The binder covers a stretch of β-sheet and its neighbouring loops on the bacterial pilus assembly protein PilZ. This surface mixes exposed hydrophobic side chains with arginines and lysines, and the 68-residue minibinder lays three helices against it.

Target sequence: MTEKRIIGRLKKRLTIRFGIDSASRVAFSEDLSATGMFIKTANVCPPNSRIRIEFTVDDHLVQVDARVMWAKKVPQNLFHLVKKSGMGVRFLRFQAGEEHFQRFLGAV

Starting binder: SLEEAVFEGGVDDFVEALEKKSGKKYSRSKSRAIFLKIAREFEKVMGIPREFMHMFVDEIAEYVLKNQ

The two are predicted to dock like this:
């Protein structure tokens, strides 16, 4: 049994902006971690796309480049688990706000 | 690595979910083996890296408990 969390993971709805050339599209994220997030959007990008992501944590701007790792919902035949449209992205490089993001995750 | 740490946190969440939903105690090592097996199928079928598995913990726990 684990008595404490080592690395932050959060089920919390955040408003974020994302896009290929600029973070121009608005969406929500309801799952995030130190390594990535799920972006809930009908405007999915193909897997391996590079995107820019912007959001605010504790009034600090976070800007991060990410790669789309998977898009659309998990197949029903494995589980009747998830029916969310969107994409899972892995963070590649923070351009701003990394320290604030890490503190935000560690506070939870 | 950070990715491995996030995955292991997902295992901890999975054990917590199993215990909360069932009222029983679960071995972390046995629960990890189950979670990893499912994670490998998610990666094989959908290309979802295992560090994202924490996002599906509640659903996986429900599935496992229904199929015991």
């Amino acid at each position: 049994m684990t008595e404490k969390r080592i690395i932050g993971r959060l089920k919390k709805r955040l408003t974020i902006r994302f896009g290929i050339d600029s973070a121009s599209r608005v969406a929500f994220s309801e799952d995030l971690s130190a390594t990535g997030m799920f972006i809930k959007t009908a405007n999915v990008c193909p897997p391996n796309s590079r995107i820019r992501i912007e959001f605010t944590v504790d009034d600090h701007l976070v800007q991060v480049d990410a790669r789309v790792m998977w898009a659309k919902k998990v197949p029903q035949n494995l589980f009747h688990l998830v029916k969310k449209s969107g994409m899972g992205v892995r963070f590649l490089r923070f351009q701003a706000g990394e320290e604030h993001f890490q503190r935000f995750l560690g506070a939870v | 690595s950070l990715e491995e740490a996030v995955f292991e946190g997902g295992v901890d969440d999975f054990v917590e979910a199993l215990e909360k939903k069932s009222g029983k105690k679960y071995s972390r090592s046995k629960s990890r083996a189950i979670f990893l097996k499912i994670a490998r199928e998610f990666e094989k079928v959908m290309g979802i890296p295992r560090e994202f598995m924490h996002m599906f913990v509640d659903e996986i726990a429900e599935y496992v408990l229904k199929n015991q």

The structures and binding effects here are all computed, and would need confirming by experiment. Each design adds swaps to the current lead, initially the starting binder. Residues belong to the binder unless assigned to the target.

## Design 1: E16S

E16, on helix 1, has no lasting contact with the target. E16S is predicted to be a neutral change, so we keep the starting binder. The serine finds no partner either, which presumably explains the indifference.

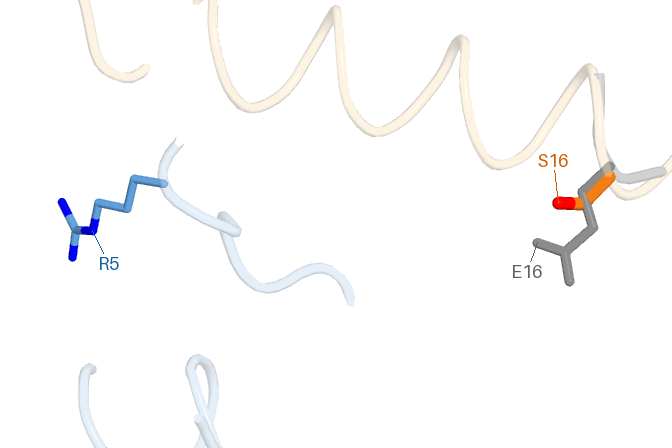
E16S near target R5, with the old side chain gray, the new one orange and target residues blue. In every panel, a dashed line is a polar contact in that particular model; only those that persist from model to model count as bonds in the text.

## Design 2: F52Y

F52, on helix 3, rests against target M69, G88, V89 and R90. F52Y is expected to weaken the complex greatly, and no reliable binding pose emerges. Tyrosine adds only a hydroxyl, so I suspect this site lacks either the room or a hydrogen-bond partner for it.

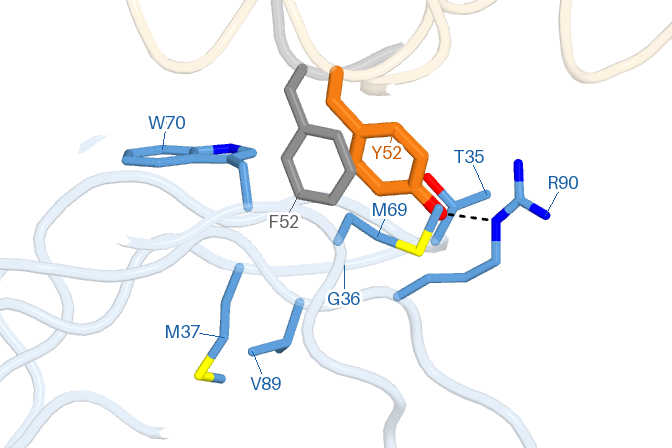
F52Y among target M37, M69, W70, V89 and R90.

## Design 3: E3Y

E3, on helix 1, touches target T35. After E3Y the binder is predicted to bind tighter, and this becomes the current lead. The tyrosine keeps target T35 and reaches target R90, although binder F56 loses target V82. An aromatic ring is a good partner for arginine, which plausibly accounts for the gain.

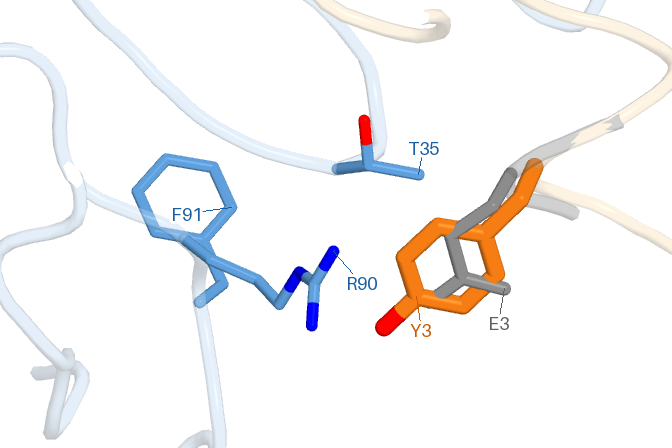
E3Y beside target T35, R90 and F91.

## Design 4: L2N, G10D, F42M

On helix 1, L2 lies against target A34 and T35, and G10 grazes target R9. F42, on helix 2, meets target L78, F79 and L81. With these swaps, predicted engagement falls far below the current lead's, with no convincing pose. Losing the leucine's nonpolar surface or crowding the glycine's position could be responsible, but this design cannot separate the three changes.

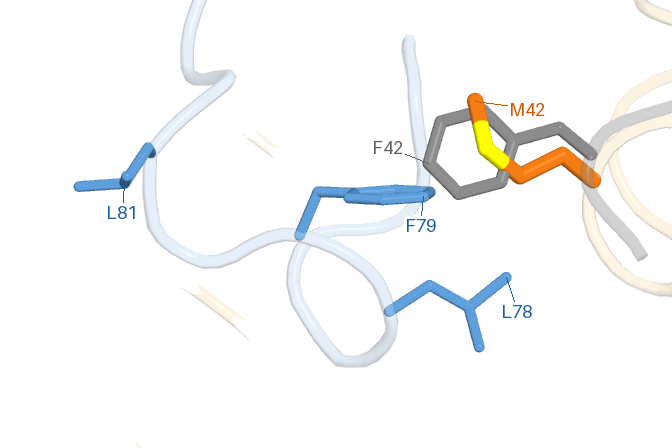
F42M beside target L78, F79 and L81.

## Design 5: D12Y, F42E, I60V

D12 and I60 only brush target K4 and L81, respectively, while F42 sits against the target's hydrophobic loop at L78, F79 and L81. The binder is modelled to hold on far more loosely than the current lead, and cannot be placed reliably. A carboxylate among those nonpolar side chains is my first suspect, though it is not tested alone.

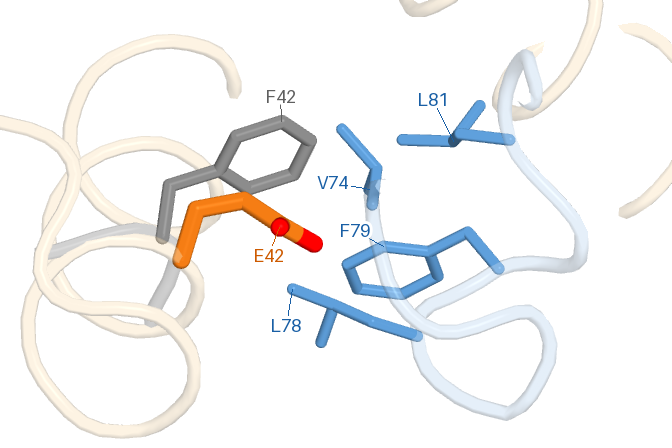
F42E, overlaid on the earlier pose, with target V74, L78, F79 and L81.

## Design 6: M46F, E51D, H54W

M46, on helix 2, touches target V74, P75 and L78. On helix 3, E51 forms a salt bridge with target R90, and H54 meets target R9 and S33. The calculation predicts better binding, and all three swaps join Y3 in the current lead.

F46 keeps the methionine's partners. D51 retains the salt bridge and adds a hydrogen bond to target T35. W54 spreads across the target strands, covering R9, L10, K11, D31, L32 and S33. Both the broad indole and the new hydrogen bond could help, but the credit belongs to the set.

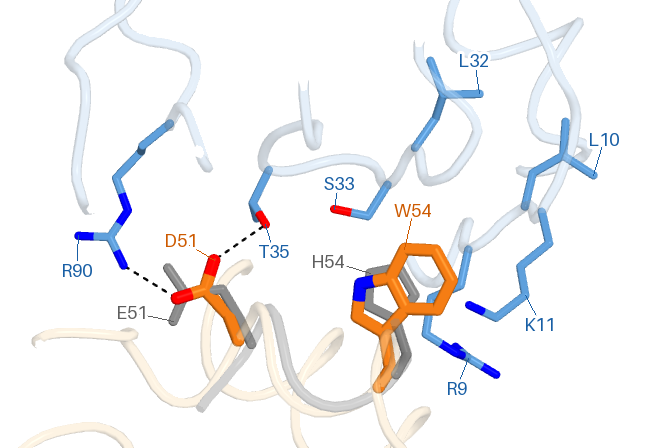
H54W and E51D with target R9, L10, K11, L32, S33, T35 and R90.

## Design 7: A5M, V6T, I48E

A5 touches target I7, V6 meets target R9 and T35, and I48, in the loop before helix 3, leans on target W70. This is predicted to be a much worse binder, with no dependable pose. Two nonpolar contacts become polar or charged, which may make them costly to bury; the larger methionine could also interfere.

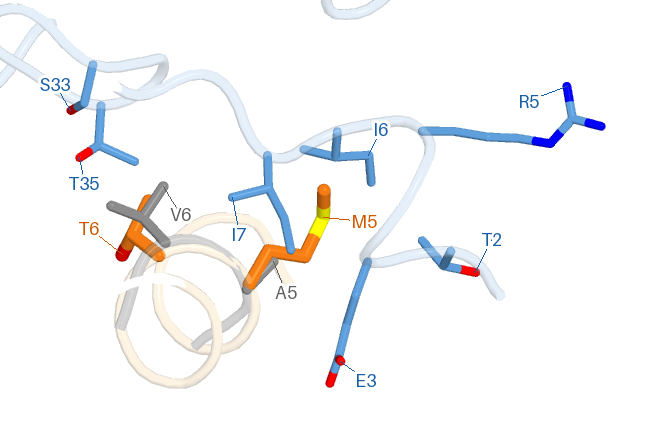
V6T and A5M, overlaid on the earlier pose, near target I6, I7, S33 and T35.

## Design 8: Y3E, W54R, Y63E

Y3 contacts target T35 and R90, W54 spans the strands around target R9 and D31, and Y63, on helix 3, touches target F79. These swaps are expected to weaken the complex severely, and its geometry becomes uncertain. Trading three aromatic rings for charges probably strips packing from several places at once.

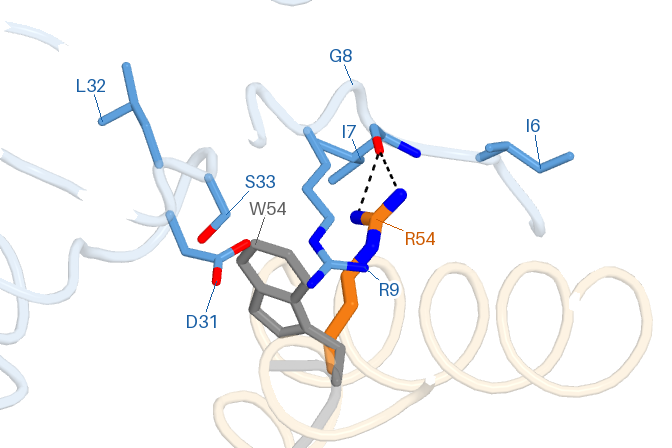
W54R near target I7, R9, D31, L32 and S33.

## Design 9: F42M

In the current lead, F42 touches target F79 and L81. After F42M alone, the binder is expected to bind about as before, and the swap is not kept. Methionine contacts target L78 and F79, so a flexible hydrophobic chain seems able to replace the ring. This points toward L2N or G10D as the trouble in design 4, although the background differs.

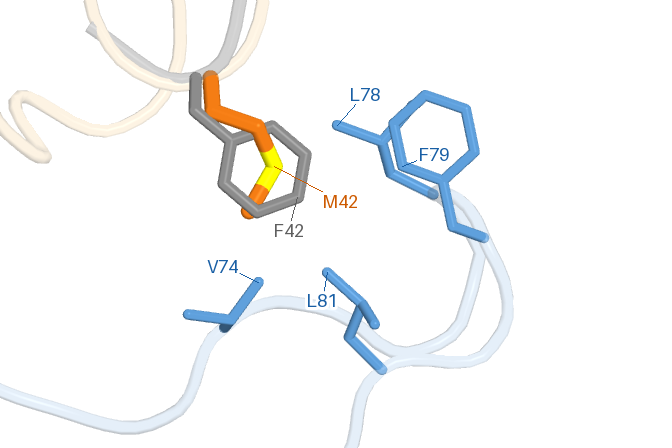
F42M with target V74, L78, F79 and L81.

## Design 10: F52K

F52 still sits on target M69, G88, V89 and R90. With F52K, computed engagement is sharply reduced, and no trustworthy pose remains. Lysine gives up the ring and would bring a positive charge near target R90, both plausible penalties.

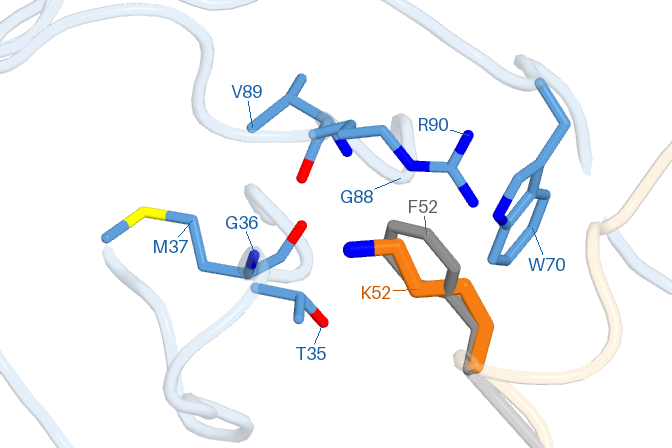
F52K, overlaid on the earlier pose, among target W70, G88, V89 and R90.

## Design 11: A5H, F46I, P49I

A5 touches target I7, and F46 meets target V74, P75 and L78. The loop residue P49 rests on target M69, W70 and R90. The predicted grip is far looser than the current lead's, without a settled pose. Losing proline may change the turn into helix 3, though either other swap could also spoil the fit.

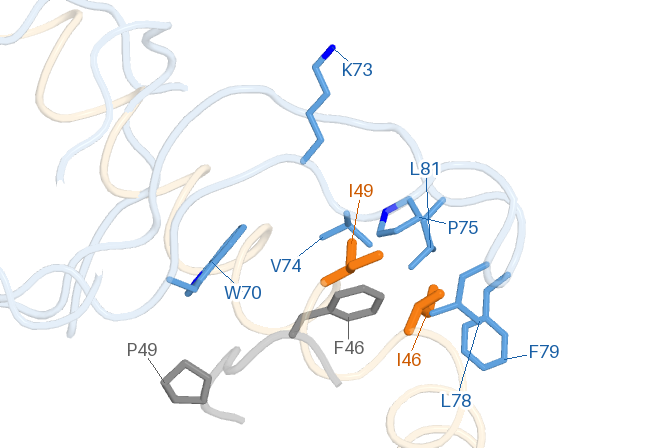
F46I and P49I, overlaid on the earlier pose, near target W70, V74, P75 and L78.

## Design 12: Y3E

Y3 lies against target T35 and R90, and Y3E restores the starting residue. Modelling suggests much poorer binding, with no credible pose. That supports the value of the ring beside target R90. Still, the starting binder docks with glutamate here, so the contacts do not explain the size of the loss.

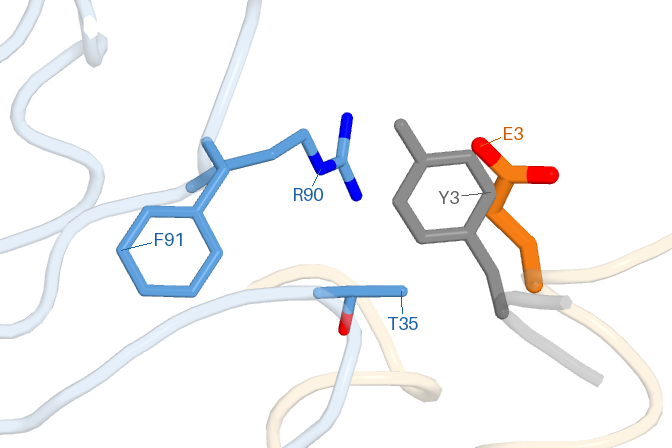
Y3E beside target T35, R90 and F91.

## Design 13: I60W

I60, on helix 3, makes only glancing contact with target L81. I60W is predicted to give a much worse binder. The tryptophan gains no steady target contact, while F42 loses target L81 and F46 loses target V74. I infer that its bulk disturbs how helix 2 meets the target loop.

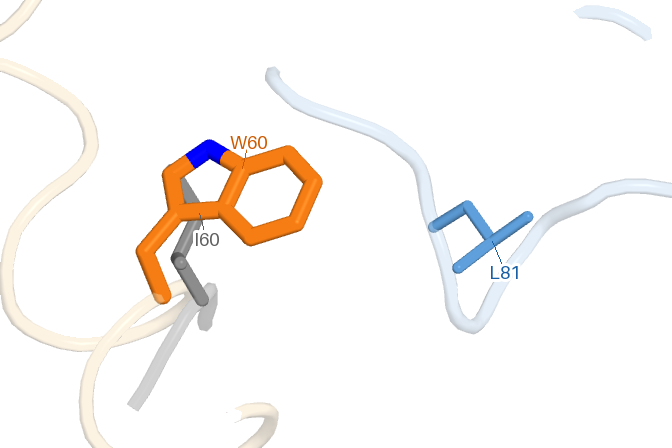
I60W near target L81.

## Design 14: A5L, E41Y, F42M

A5 touches target I7. On helix 2, E41 has no persistent target partner, and F42 meets target F79 and L81. Together these swaps are expected to strengthen the complex, and all three enter the current lead.

L5 stays on target I7, which L2 now reaches too. Y41 picks up target L78, and M42 touches target L78 and F79. Since F42M alone looks neutral, the gain may come from fuller coverage of target I7 and L78, though neither A5L nor E41Y is isolated.

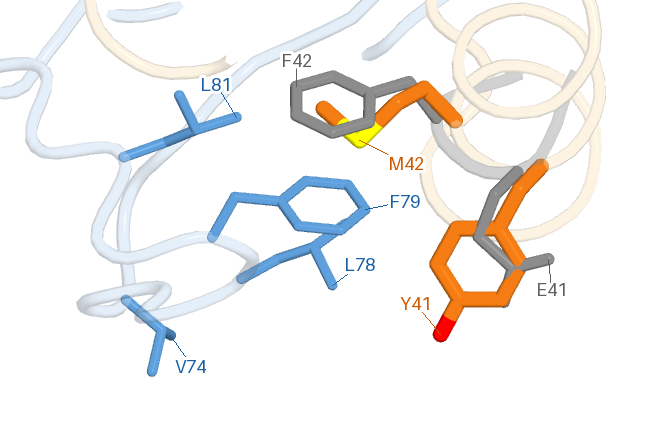
F42M and E41Y with target V74, L78, F79 and L81.

## Design 15: F46H, P49K, F56I

F46 now touches target L78, P49 meets target M69, W70 and R90, and F56, on helix 3, lies against target L81 and K83. Predicted engagement drops far below the current lead's, leaving the pose unresolved. Reduced hydrophobic packing, a freer loop and a lysine near target R90 could each contribute.

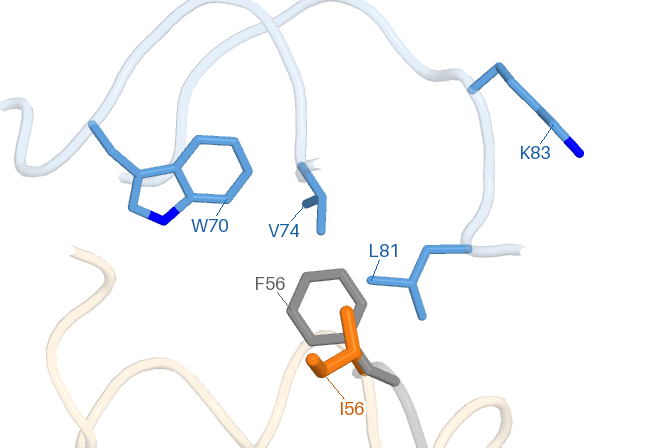
F56I among target W70, V74, L81 and K83.

## Design 16: P49Y, F52H, Y63F

P49 and F52 share target M69, W70 and R90, with F52 also reaching target G36, G88 and V89. Y63 touches target F79. The binder is predicted to hold on much more loosely than the current lead, with no clear placement. A polar histidine at position 52 would fit the trouble with tyrosine and lysine, but the accompanying swaps blur the attribution.

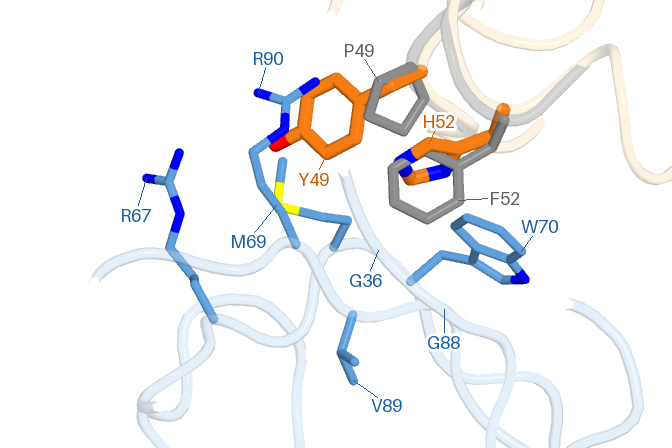
F52H and P49Y, overlaid on the earlier pose, with target M69, W70, G88, V89 and R90.

## Design 17: Y3E, D51E, W54R

Y3 and D51 both engage target T35 and R90, while W54 covers the strands around target R9 and D31. The calculation predicts far poorer binding and yields no reliable pose. Y3E might suffice, judging by design 12, so we learn little about the other two, although R54 could be repelled by target R9 and K11.

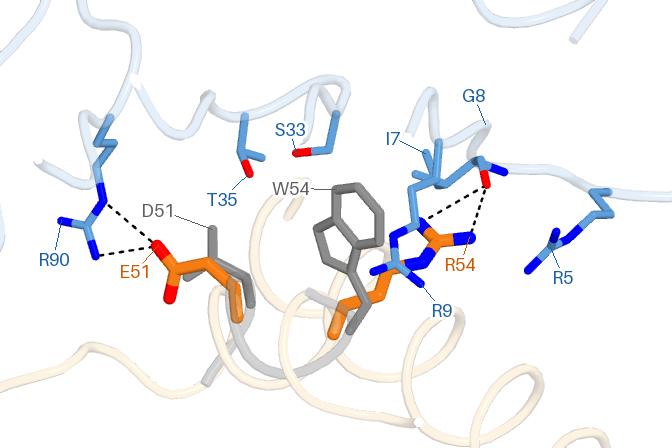
W54R and D51E near target R9, S33, T35 and R90.

## Design 18: L2K, F56D, Y63L

L2 contacts target I7, A34 and T35, F56 meets target L81 and K83, and Y63 touches target F79. This is expected to be a far weaker binder, and its position on the target is uncertain. Charging two hydrophobic contact positions is a reasonable explanation, with the loss of the Y63 ring perhaps adding to it.

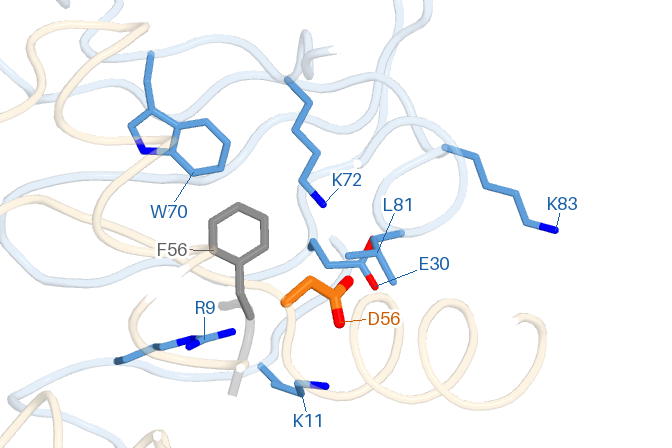
F56D near target W70, K72, L81 and K83.

## What this target wants

The best is design 14, which carries E3Y, A5L, E41Y, F42M, M46F, E51D and H54W. It is predicted to bind far better than the starting binder, through a confidently modelled interface.

Final binder: SLYELVFEGGVDDFVEALEKKSGKKYSRSKSRAIFLKIARYMEKVFGIPRDFMWMFVDEIAEYVLKNQ

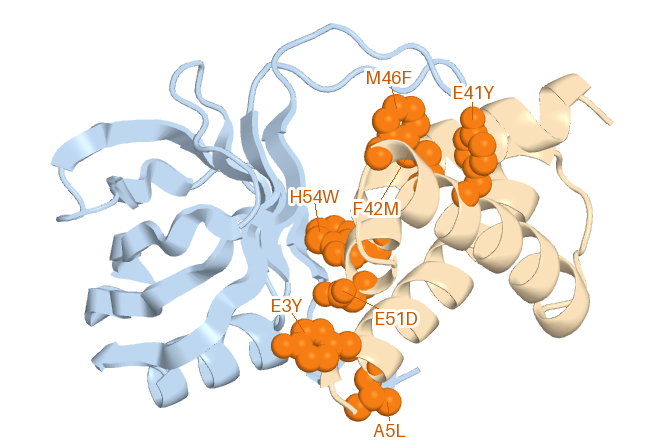
The final complex, with the target pale blue, the binder pale orange and side chains that differ from the start as orange spheres.

The predictions favor phenylalanine at binder position 52, against target M69, W70 and G88 to R90, and tyrosine at position 3, beside target T35 and R90. Single swaps support both. They also favor W54 across the target strands and D51 bonding to target T35 and R90, though these arrive as a group with F46.

Around that centre, the models prefer nonpolar or aromatic side chains: L2, L5 and V6 over target I7, and Y41, M42 and F46 along the target loop at L78. Position 42 accepts either phenylalanine or methionine. I48, P49, F56 and Y63 look worth keeping, but are changed only in combination. The salt bridge from D13 to target R9 and the backbone hydrogen bonds from G9 and M55 to target R9 and K11 appear in both the starting and final models, and are never tested.

The predictions argue against polar groups at position 52, glutamate at position 3 and, less directly, charges at the other hydrophobic contacts. They also disfavor tryptophan at position 60, where extra bulk seems to cost contacts elsewhere in the interface.